A nanobody against a thioredoxin family protein from Priestia megaterium

The nanobody covered a patch on a thioredoxin family protein from Priestia megaterium where a strand runs beside a helix, with a loop at one edge. The helix presented acidic side chains, a cysteine and a tyrosine, while the strand offered both side chains and backbone groups. Every structure and binding effect described here was computed from models, and none was measured.

Target sequence: MINITVFTQNNCRNCAPVKLYLNDITPTLENVEFKYVNLDEVLPEVKESYKAKHRLMAAPTILFFRNEHEMARTSGITAIDDFLDCLEYARNAK

Starting nanobody: QVQLQESGGGLVQPGGSLRLSCAASGTPFGVSRMGWYRQAPGKERELVASIRYRRPPKYAESVEGRFTISRDNVKNTLYLQMNSLKPEDTAMYYCRDDNYGSWGQGTQVTVSS

This is the structural model for those sequences.
């Protein structure tokens, strides 16, 4: 099981295209669980806690967890190109 | 905390070679999109070469055929082999981990007679 957290924010030019891509491929993925977090839809202190805990530097940012450990990440528009590679790595990395 | 440390820069004559290294820590190095960028005085920072997980490397047209990017996933080290150096290759060279948005401090390459 890979847990995937997708951080987005308002006024994020790359968030919509990335989310459309993810919605398109999600039905084809096995043993994954998605969580979407828009940083502008949580309380300011929660937003800052997420940014500090996960060192979020760009939007969108996609984190890949196995057993609650961050195995990989990708961000921005290149996430469309890198998502499946990160997922494969997260599944197979030691 | 992702940390990137470049080394291997220096002064070299036109036609010479240098090998840059970037030691990485705090990153799942093997899957990250890694790149070398350069910035000459008065110019914008530009991509020189990038490497992806299980994909062919990509190069700027100005360096294709002369530069080779590679990585050692055991040592978590990114390399740039620079051959047939020209004065226009003179710049500060930076290592970047695109997945984490992290930059190194840079290493100076100067190609001069």
């Amino acid at each position: 099981m890979i847990n995937i957290t997708v951080f987005t924010q308002n006024n994020c030019r790359n968030c919509a295209p990335v989310k459309l891509y993810l919605n398109d491929i999600t039905p084809t993925l096995e043993n994954v669980e998605f969580k979407y977090v828009n940083l502008d839809e949580v309380l300011p202190e929660v937003k800052e806690s997420y940014k500090a805990k996960h060192r979020l530097m760009a939007a969108p940012t996609i984190l890949f967890f196995r057993n609650e450990h961050e195995m990989a990440r990708t961000s921005g528009i290149t996430a469309i190109d890198d998502f499946l590679d990160c997922l494969e790595y997260a599944r197979n990395a030691k | 905390q992702v940390q990137l440390q470049e080394s291997g820069g220096g002064l070299v004559q036109p036609g010479g070679s240098l090998r840059l290294s970037c030691a990485a820590s705090g990153t799942p190095f093997g899957v990250s999109r890694m790149g070398w960028y350069r910035q000459a005085p008065g110019k914008e920072r530009e991509l020189v070469a990038s490497i992806r997980y299980r994909r062919p490397p990509k190069y700027a047209e100005s360096v294709e055929g002369r530069f080779t990017i590679s990585r050692d996933n055991v040592k978590n080290t990114l390399y740039l082999q620079m051959n047939s150096l020209k004065p226009e290759d003179t710049a500060m060279y930076y290592c970047r981990d695109d997945n984490y948005g992290s930059w190194g401090q840079g290493t100076q390459v100067t190609v001069s007679s």

Residues are numbered sequentially along each chain, not by an antibody scheme. At the outset, the binder's P28 and V31 in CDR1 lay against target M71, C86 and Y89. Its R33, R52, R54 and R55 formed salt bridges with target D82, D85 and E88, and its N99 and Y100 in CDR3 met the strand at R73 and E70. Each round mutated the parent, meaning the best design so far, and was judged against it. All mutations were in the binder.

1. P28N/N99L/Y100R was predicted to destabilize the complex. The variant had no reliable pose, so only the parent's contacts offer clues. P28 had rested on target M71 and Y89, N99 had hydrogen-bonded to the backbone of target R73, and Y100 to target E70. Leucine cannot make a side-chain hydrogen bond, and arginine near R73 might be repelled, but no single mutation could be blamed. The parent was kept.

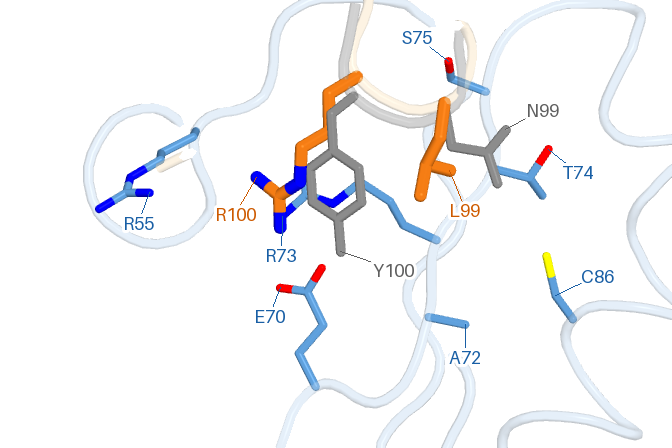
N99L/Y100R laid onto the parent's pose near target E70, R73 and S75, with old side chains gray, new ones orange and target residues blue. Dashes in these pictures mark polar contacts in a single prediction; the text follows the consensus of the predictions, so the two can differ.

2. V31N/Y100K was also predicted to destabilize the complex, and the parent stayed. No dependable placement emerged. V31 had been seated against target C86 and Y89, a largely nonpolar spot that would plausibly suit an amide poorly. Lysine, like arginine before it, replaced the ring beside target R73 with a positive charge.

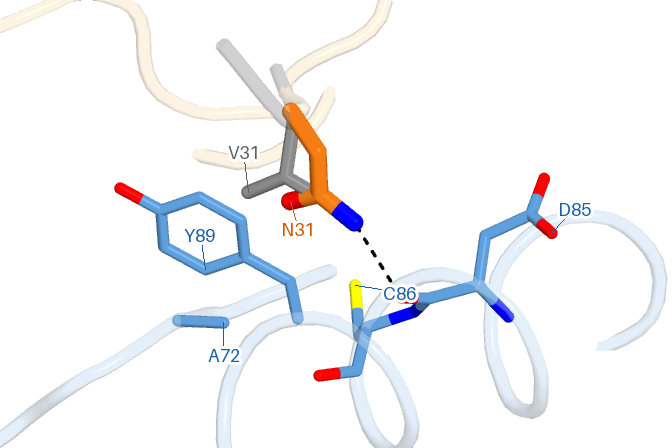
V31N beside target A72, C86 and Y89.

3. P28L was predicted to stabilize the complex greatly and became the parent. Proline had touched target M71 and Y89, whereas leucine lay along the strand at E70, M71 and A72. Elsewhere, the binder's G26 backbone gained a hydrogen bond to target R55, its V31 reached A72, and its Y53 met Y89. A longer nonpolar side chain, freed from proline's backbone constraint, probably let CDR1 settle more closely onto the target.

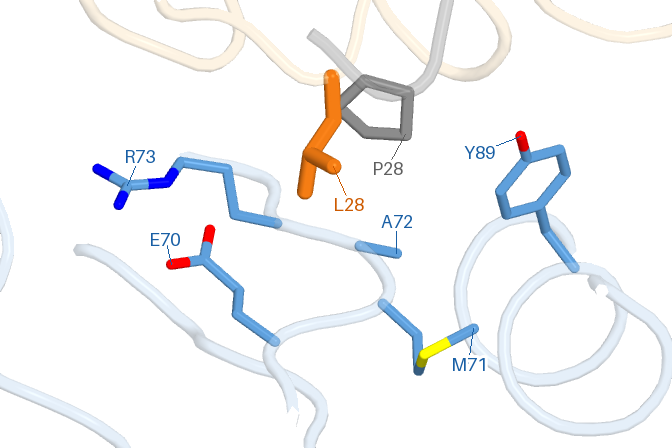
P28L with target E70, M71, A72 and Y89.

4. For G30P/V31A, the prediction was a large destabilization, and neither mutation was retained. Proline leaned on target Y89, which glycine had only grazed. Alanine kept Y89 but lost valine's contacts with target A72 and C86. Removing valine's methyl groups probably left a gap between strand and helix, although this pair alone could not separate that from an effect of proline.

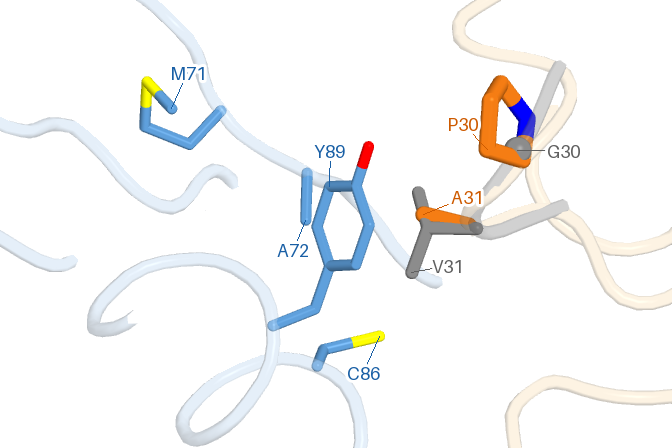
G30P/V31A near target A72, C86 and Y89.

5. G30P/D98E/Y100F destabilized the modelled complex and was set aside. P30 again met target Y89, and E98 preserved the backbone hydrogen bond from this CDR3 position to target S75. F100 touched target R55 as well as R73. The binder's L28 also reached R73, while its N99 lost touch with target T74. These mostly added contacts did not explain the decline.

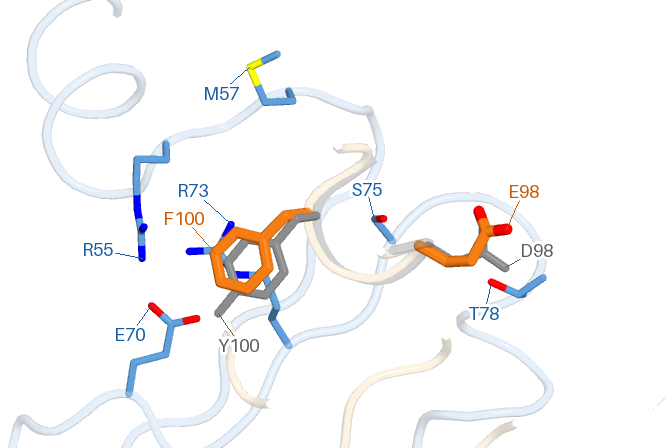
D98E/Y100F near target R55, R73 and S75.

6. G30L alone was predicted to destabilize the complex, so glycine remained. Leucine made fuller contact with target Y89, but the binder's neighboring V31 came away from target C86. The added bulk may have lifted the loop, exchanging a contact between strand and helix for a less useful one at the edge.

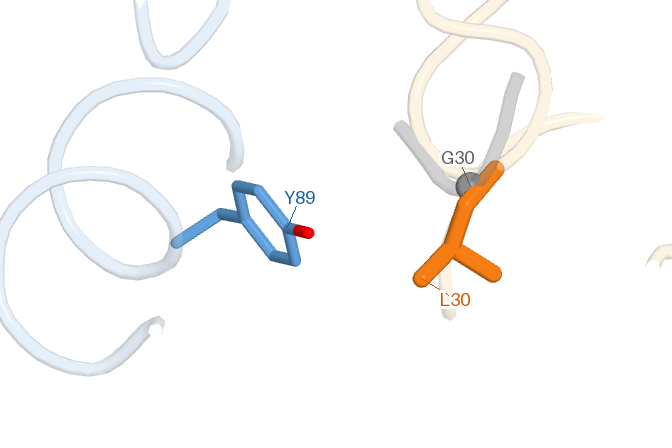
G30L beside target Y89.

7. A large predicted destabilization followed R33Y/Y53W, which was dropped. The variant could not be placed with confidence. In the parent, R33 in CDR1 lay on target T78 and paired with D82, while Y53 in CDR2 rested on the helix at D85 and Y89. Tyrosine cannot replace that salt bridge, and tryptophan may have been too large for the helix face.

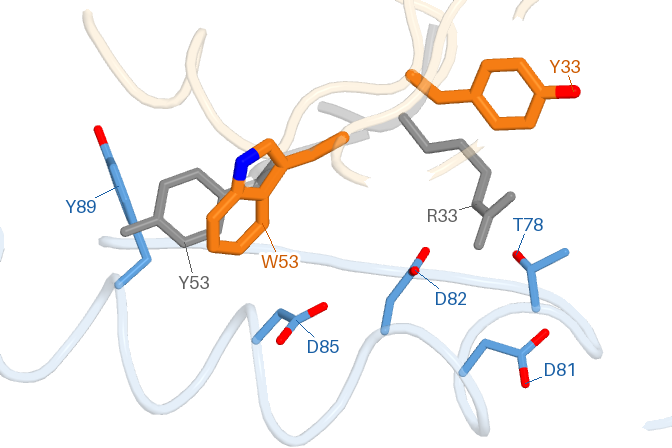
R33Y/Y53W near target T78, D82, D85 and Y89.

8. Y100I was predicted to destabilize the complex and was not kept. Isoleucine still touched target R73, but the hydrogen bond between the binder's G26 backbone and target R55 disappeared. A flat ring can lie along an arginine more readily than a branched side chain can, which may be why tyrosine fitted better.

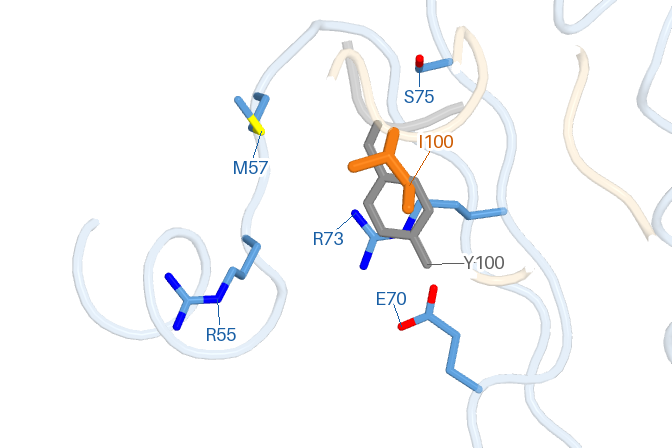
Y100I near target R55, E70 and R73.

9. G30P/D98E left the predicted stability essentially unchanged, and the parent stood. P30 rested on target Y89, while E98 gave up the backbone hydrogen bond to target S75 and merely brushed it. A small gain and loss may have cancelled. This variant differed from that of round 5 only in keeping Y100, suggesting that phenylalanine had been a liability in that setting.

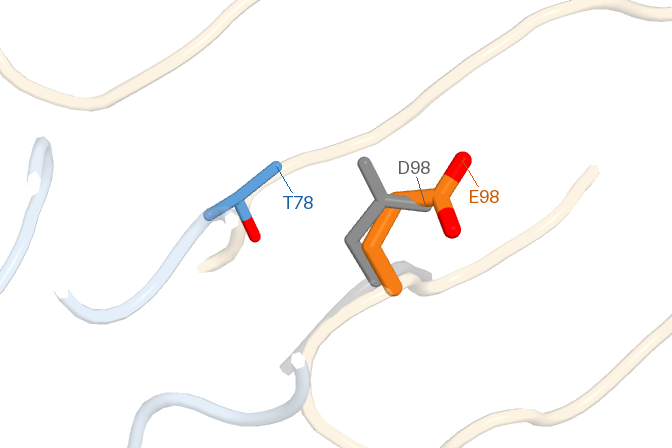
D98E near target T78.

10. D98E/N99G/Y100F was predicted to stabilize the complex, and all three mutations passed into the new parent. Glycine gave up asparagine's contacts with target R73 and T74, yet the backbones at 98 and 99 still hydrogen-bonded to target S75. F100 spread across target R55, M57 and R73. The binder's L28 gained R73, and its V31 lost C86. Glycine may have given CDR3 the freedom to seat the ring, but the comparison with round 5 did not isolate it, because position 30 also differed.

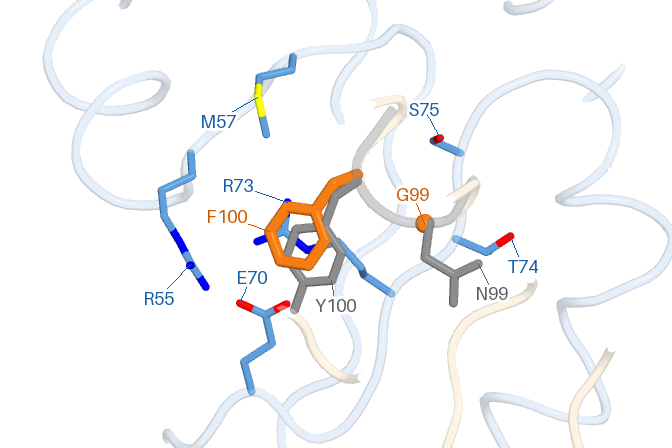
N99G/Y100F near target R55, M57, R73 and S75.

11. L28F/Y53D/R55I was predicted to destabilize the complex severely and was discarded. With no trustworthy pose, the causes remained uncertain. Phenylalanine may have crowded leucine's seat on target E70, A72 and R73. Aspartate replaced a ring lying on target D85 and Y89 with a charge likely to repel D85, and isoleucine removed the salt bridge from the binder's R55 to that same residue.

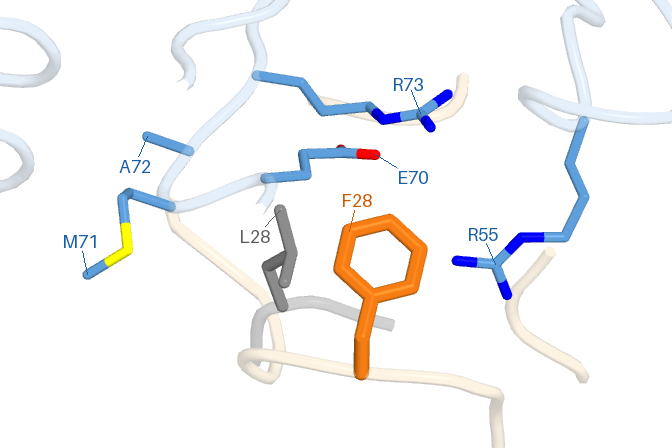
L28F laid onto the parent's pose near target E70, A72 and R73.

12. With G26F, the complex was predicted to be less stable, and the parent was unchanged. The glycine backbone in CDR1 had hydrogen-bonded to target R55, but phenylalanine made only glancing contact there. Glycine probably allowed a close approach or a backbone shape that the bulky residue could not match.

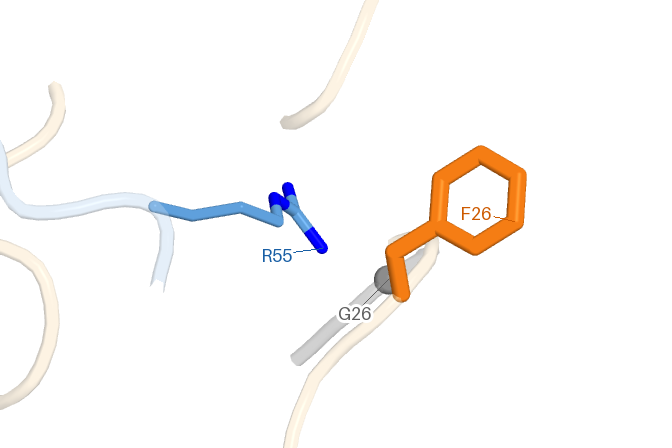
G26F beside target R55.

13. R55G/E98P brought a large predicted destabilization and went no further. The modelling found no convincing pose. Glycine removed the salt bridge between the binder's R55 and target D85. Proline, which lacks an amide hydrogen and restricts the backbone, may have disturbed the hydrogen bond from position 98 to target S75. Either change could have been responsible.

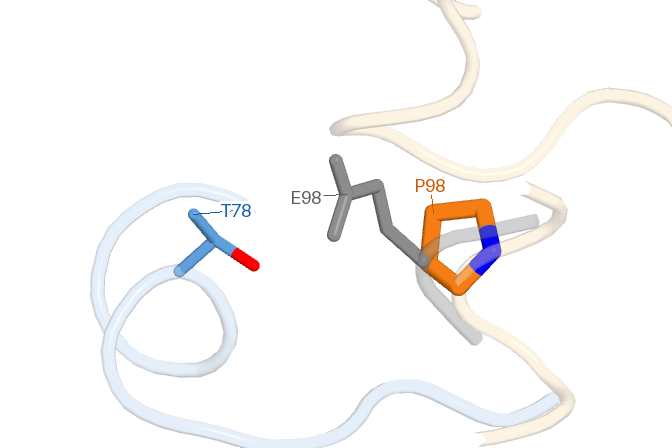
E98P laid onto the parent's pose near target T78.

14. V31I/S102A was predicted to stabilize the complex, and this variant took over as parent. Isoleucine kept valine's contacts with target A72 and Y89 and regained C86, consistent with its extra carbon filling the space between strand and helix. At the end of CDR3, alanine touched target M57 as serine had, offering it a less polar neighbor. The two contributions were not separated.

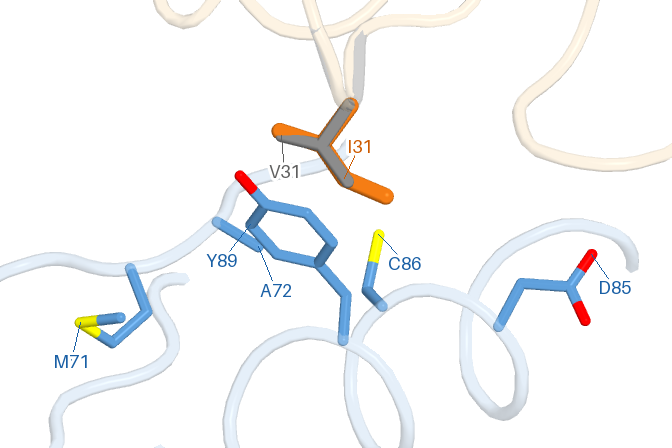
V31I among target A72, C86 and Y89.

15. G30P/I31A/K58E was predicted to destabilize the complex and was passed over. A31 still touched target A72 and Y89 but fell short of C86. Proline added contact with Y89, and the binder's F100 touched target M57, a contact absent from the current parent. Position 58 in CDR2 had no consistent target contact as lysine or glutamate, making the shortened residue 31 the likelier cause.

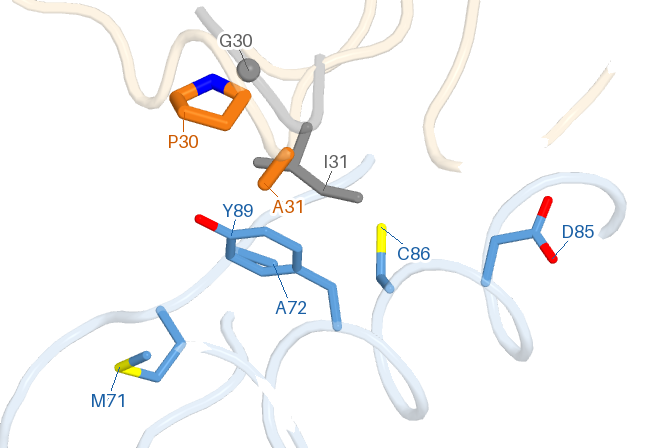
G30P/I31A near target A72, C86 and Y89.

16. R33N by itself was predicted to destabilize the complex sharply, so arginine stayed. No reliable pose remained. Arginine had lain against target T78 and D82 and formed a salt bridge with the latter, and the short, neutral asparagine presumably lacked both the reach and the charge. Losing R33 could therefore have been enough to account for round 7 as well.

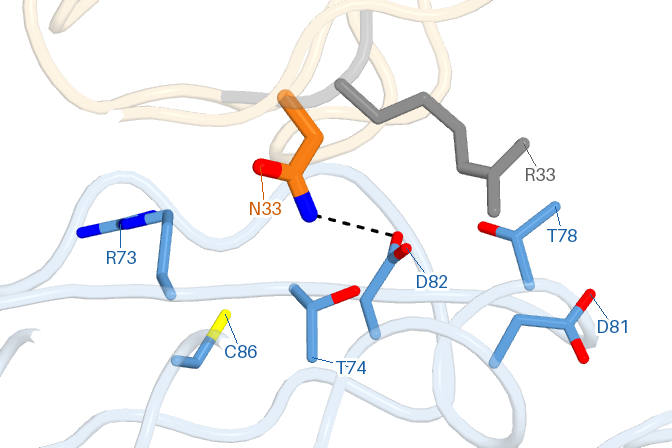
R33N near target T78, D81 and D82.

17. Predicted stability fell with G30P/I31A, and the parent was retained. As in round 15, P30 met target Y89, A31 lost target C86, and the binder's F100 reached target M57. The decline recurred with K58 intact, so it had not required the charge reversal.

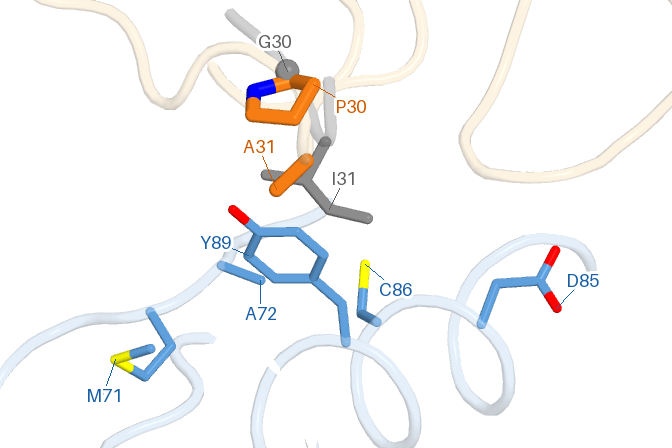
G30P/I31A beside target A72, C86 and Y89.

18. I31A alone was predicted to destabilize the complex and was not adopted. Alanine again held target A72 and Y89 but lost C86. Added contacts from the binder's Y53 to target E88 and its F100 to target M57 did not compensate. Shortening this side chain was thus costly without any proline at 30, supporting the inference that the space beside C86 needed filling.

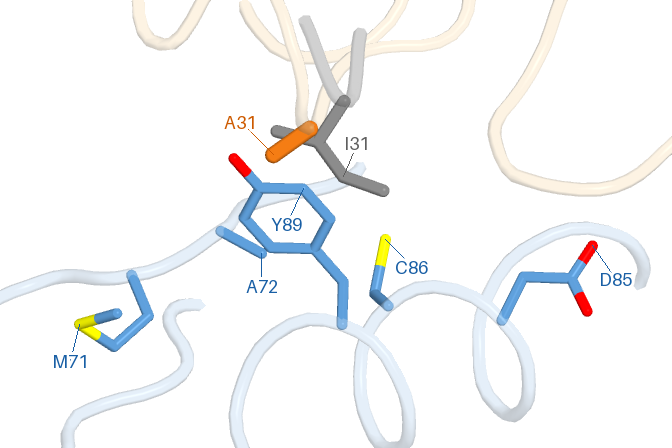
I31A among target A72, C86 and Y89.

The best design overall came from round 14 and carried P28L/V31I/D98E/N99G/Y100F/S102A. Its complex was predicted to be far more stable than the starting one, with a confidently modelled interface.

Final nanobody: QVQLQESGGGLVQPGGSLRLSCAASGTLFGISRMGWYRQAPGKERELVASIRYRRPPKYAESVEGRFTISRDNVKNTLYLQMNSLKPEDTAMYYCRDEGFGAWGQGTQVTVSS

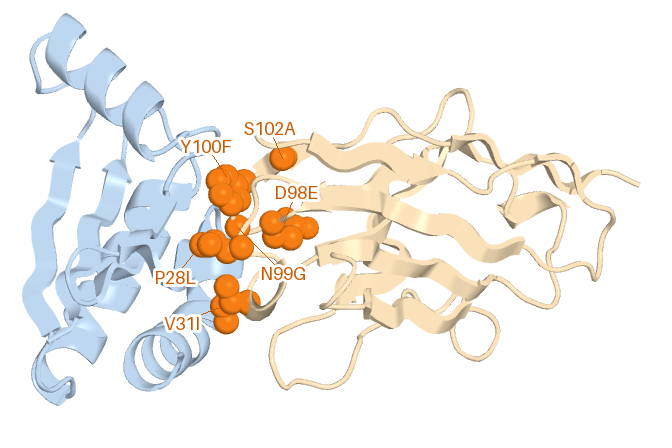
The whole final complex, with the target pale blue, the binder pale orange and the side chains that differ from the start as orange spheres.

The predictions favor a binder that combines nonpolar packing in CDR1 with positive charge along the target's acidic helix. Leucine at binder position 28, against target E70 and A72, gave the clearest gain. Position 31 calls for a branched nonpolar side chain, here isoleucine, that spans target A72, C86 and Y89. Arginine at 33, paired with target D82, has the strongest support among the charges. The binder's R52, R54 and R55 supply further salt bridges to target D82, D85 and E88, and its Y53 covers Y89, though none of these was tested alone.

Along the strand and loop, the models favor glycine at binder position 26 for its backbone bond to target R55, backbone hydrogen bonds from 98 and 99 to target S75, and an aromatic ring at 100 against target R55 and R73. Phenylalanine there was favorable only in the combination that included G99, and A102 beside target M57 only as part of a pair. The predictions argue against bulky residues at 26 or 30, alanine at 31, isoleucine at 100 and loss of R33. With less certainty, since the mutations came in groups, they also disfavor a positive charge at 100, an acid at 53, proline at 98 and removal of the binder's R55.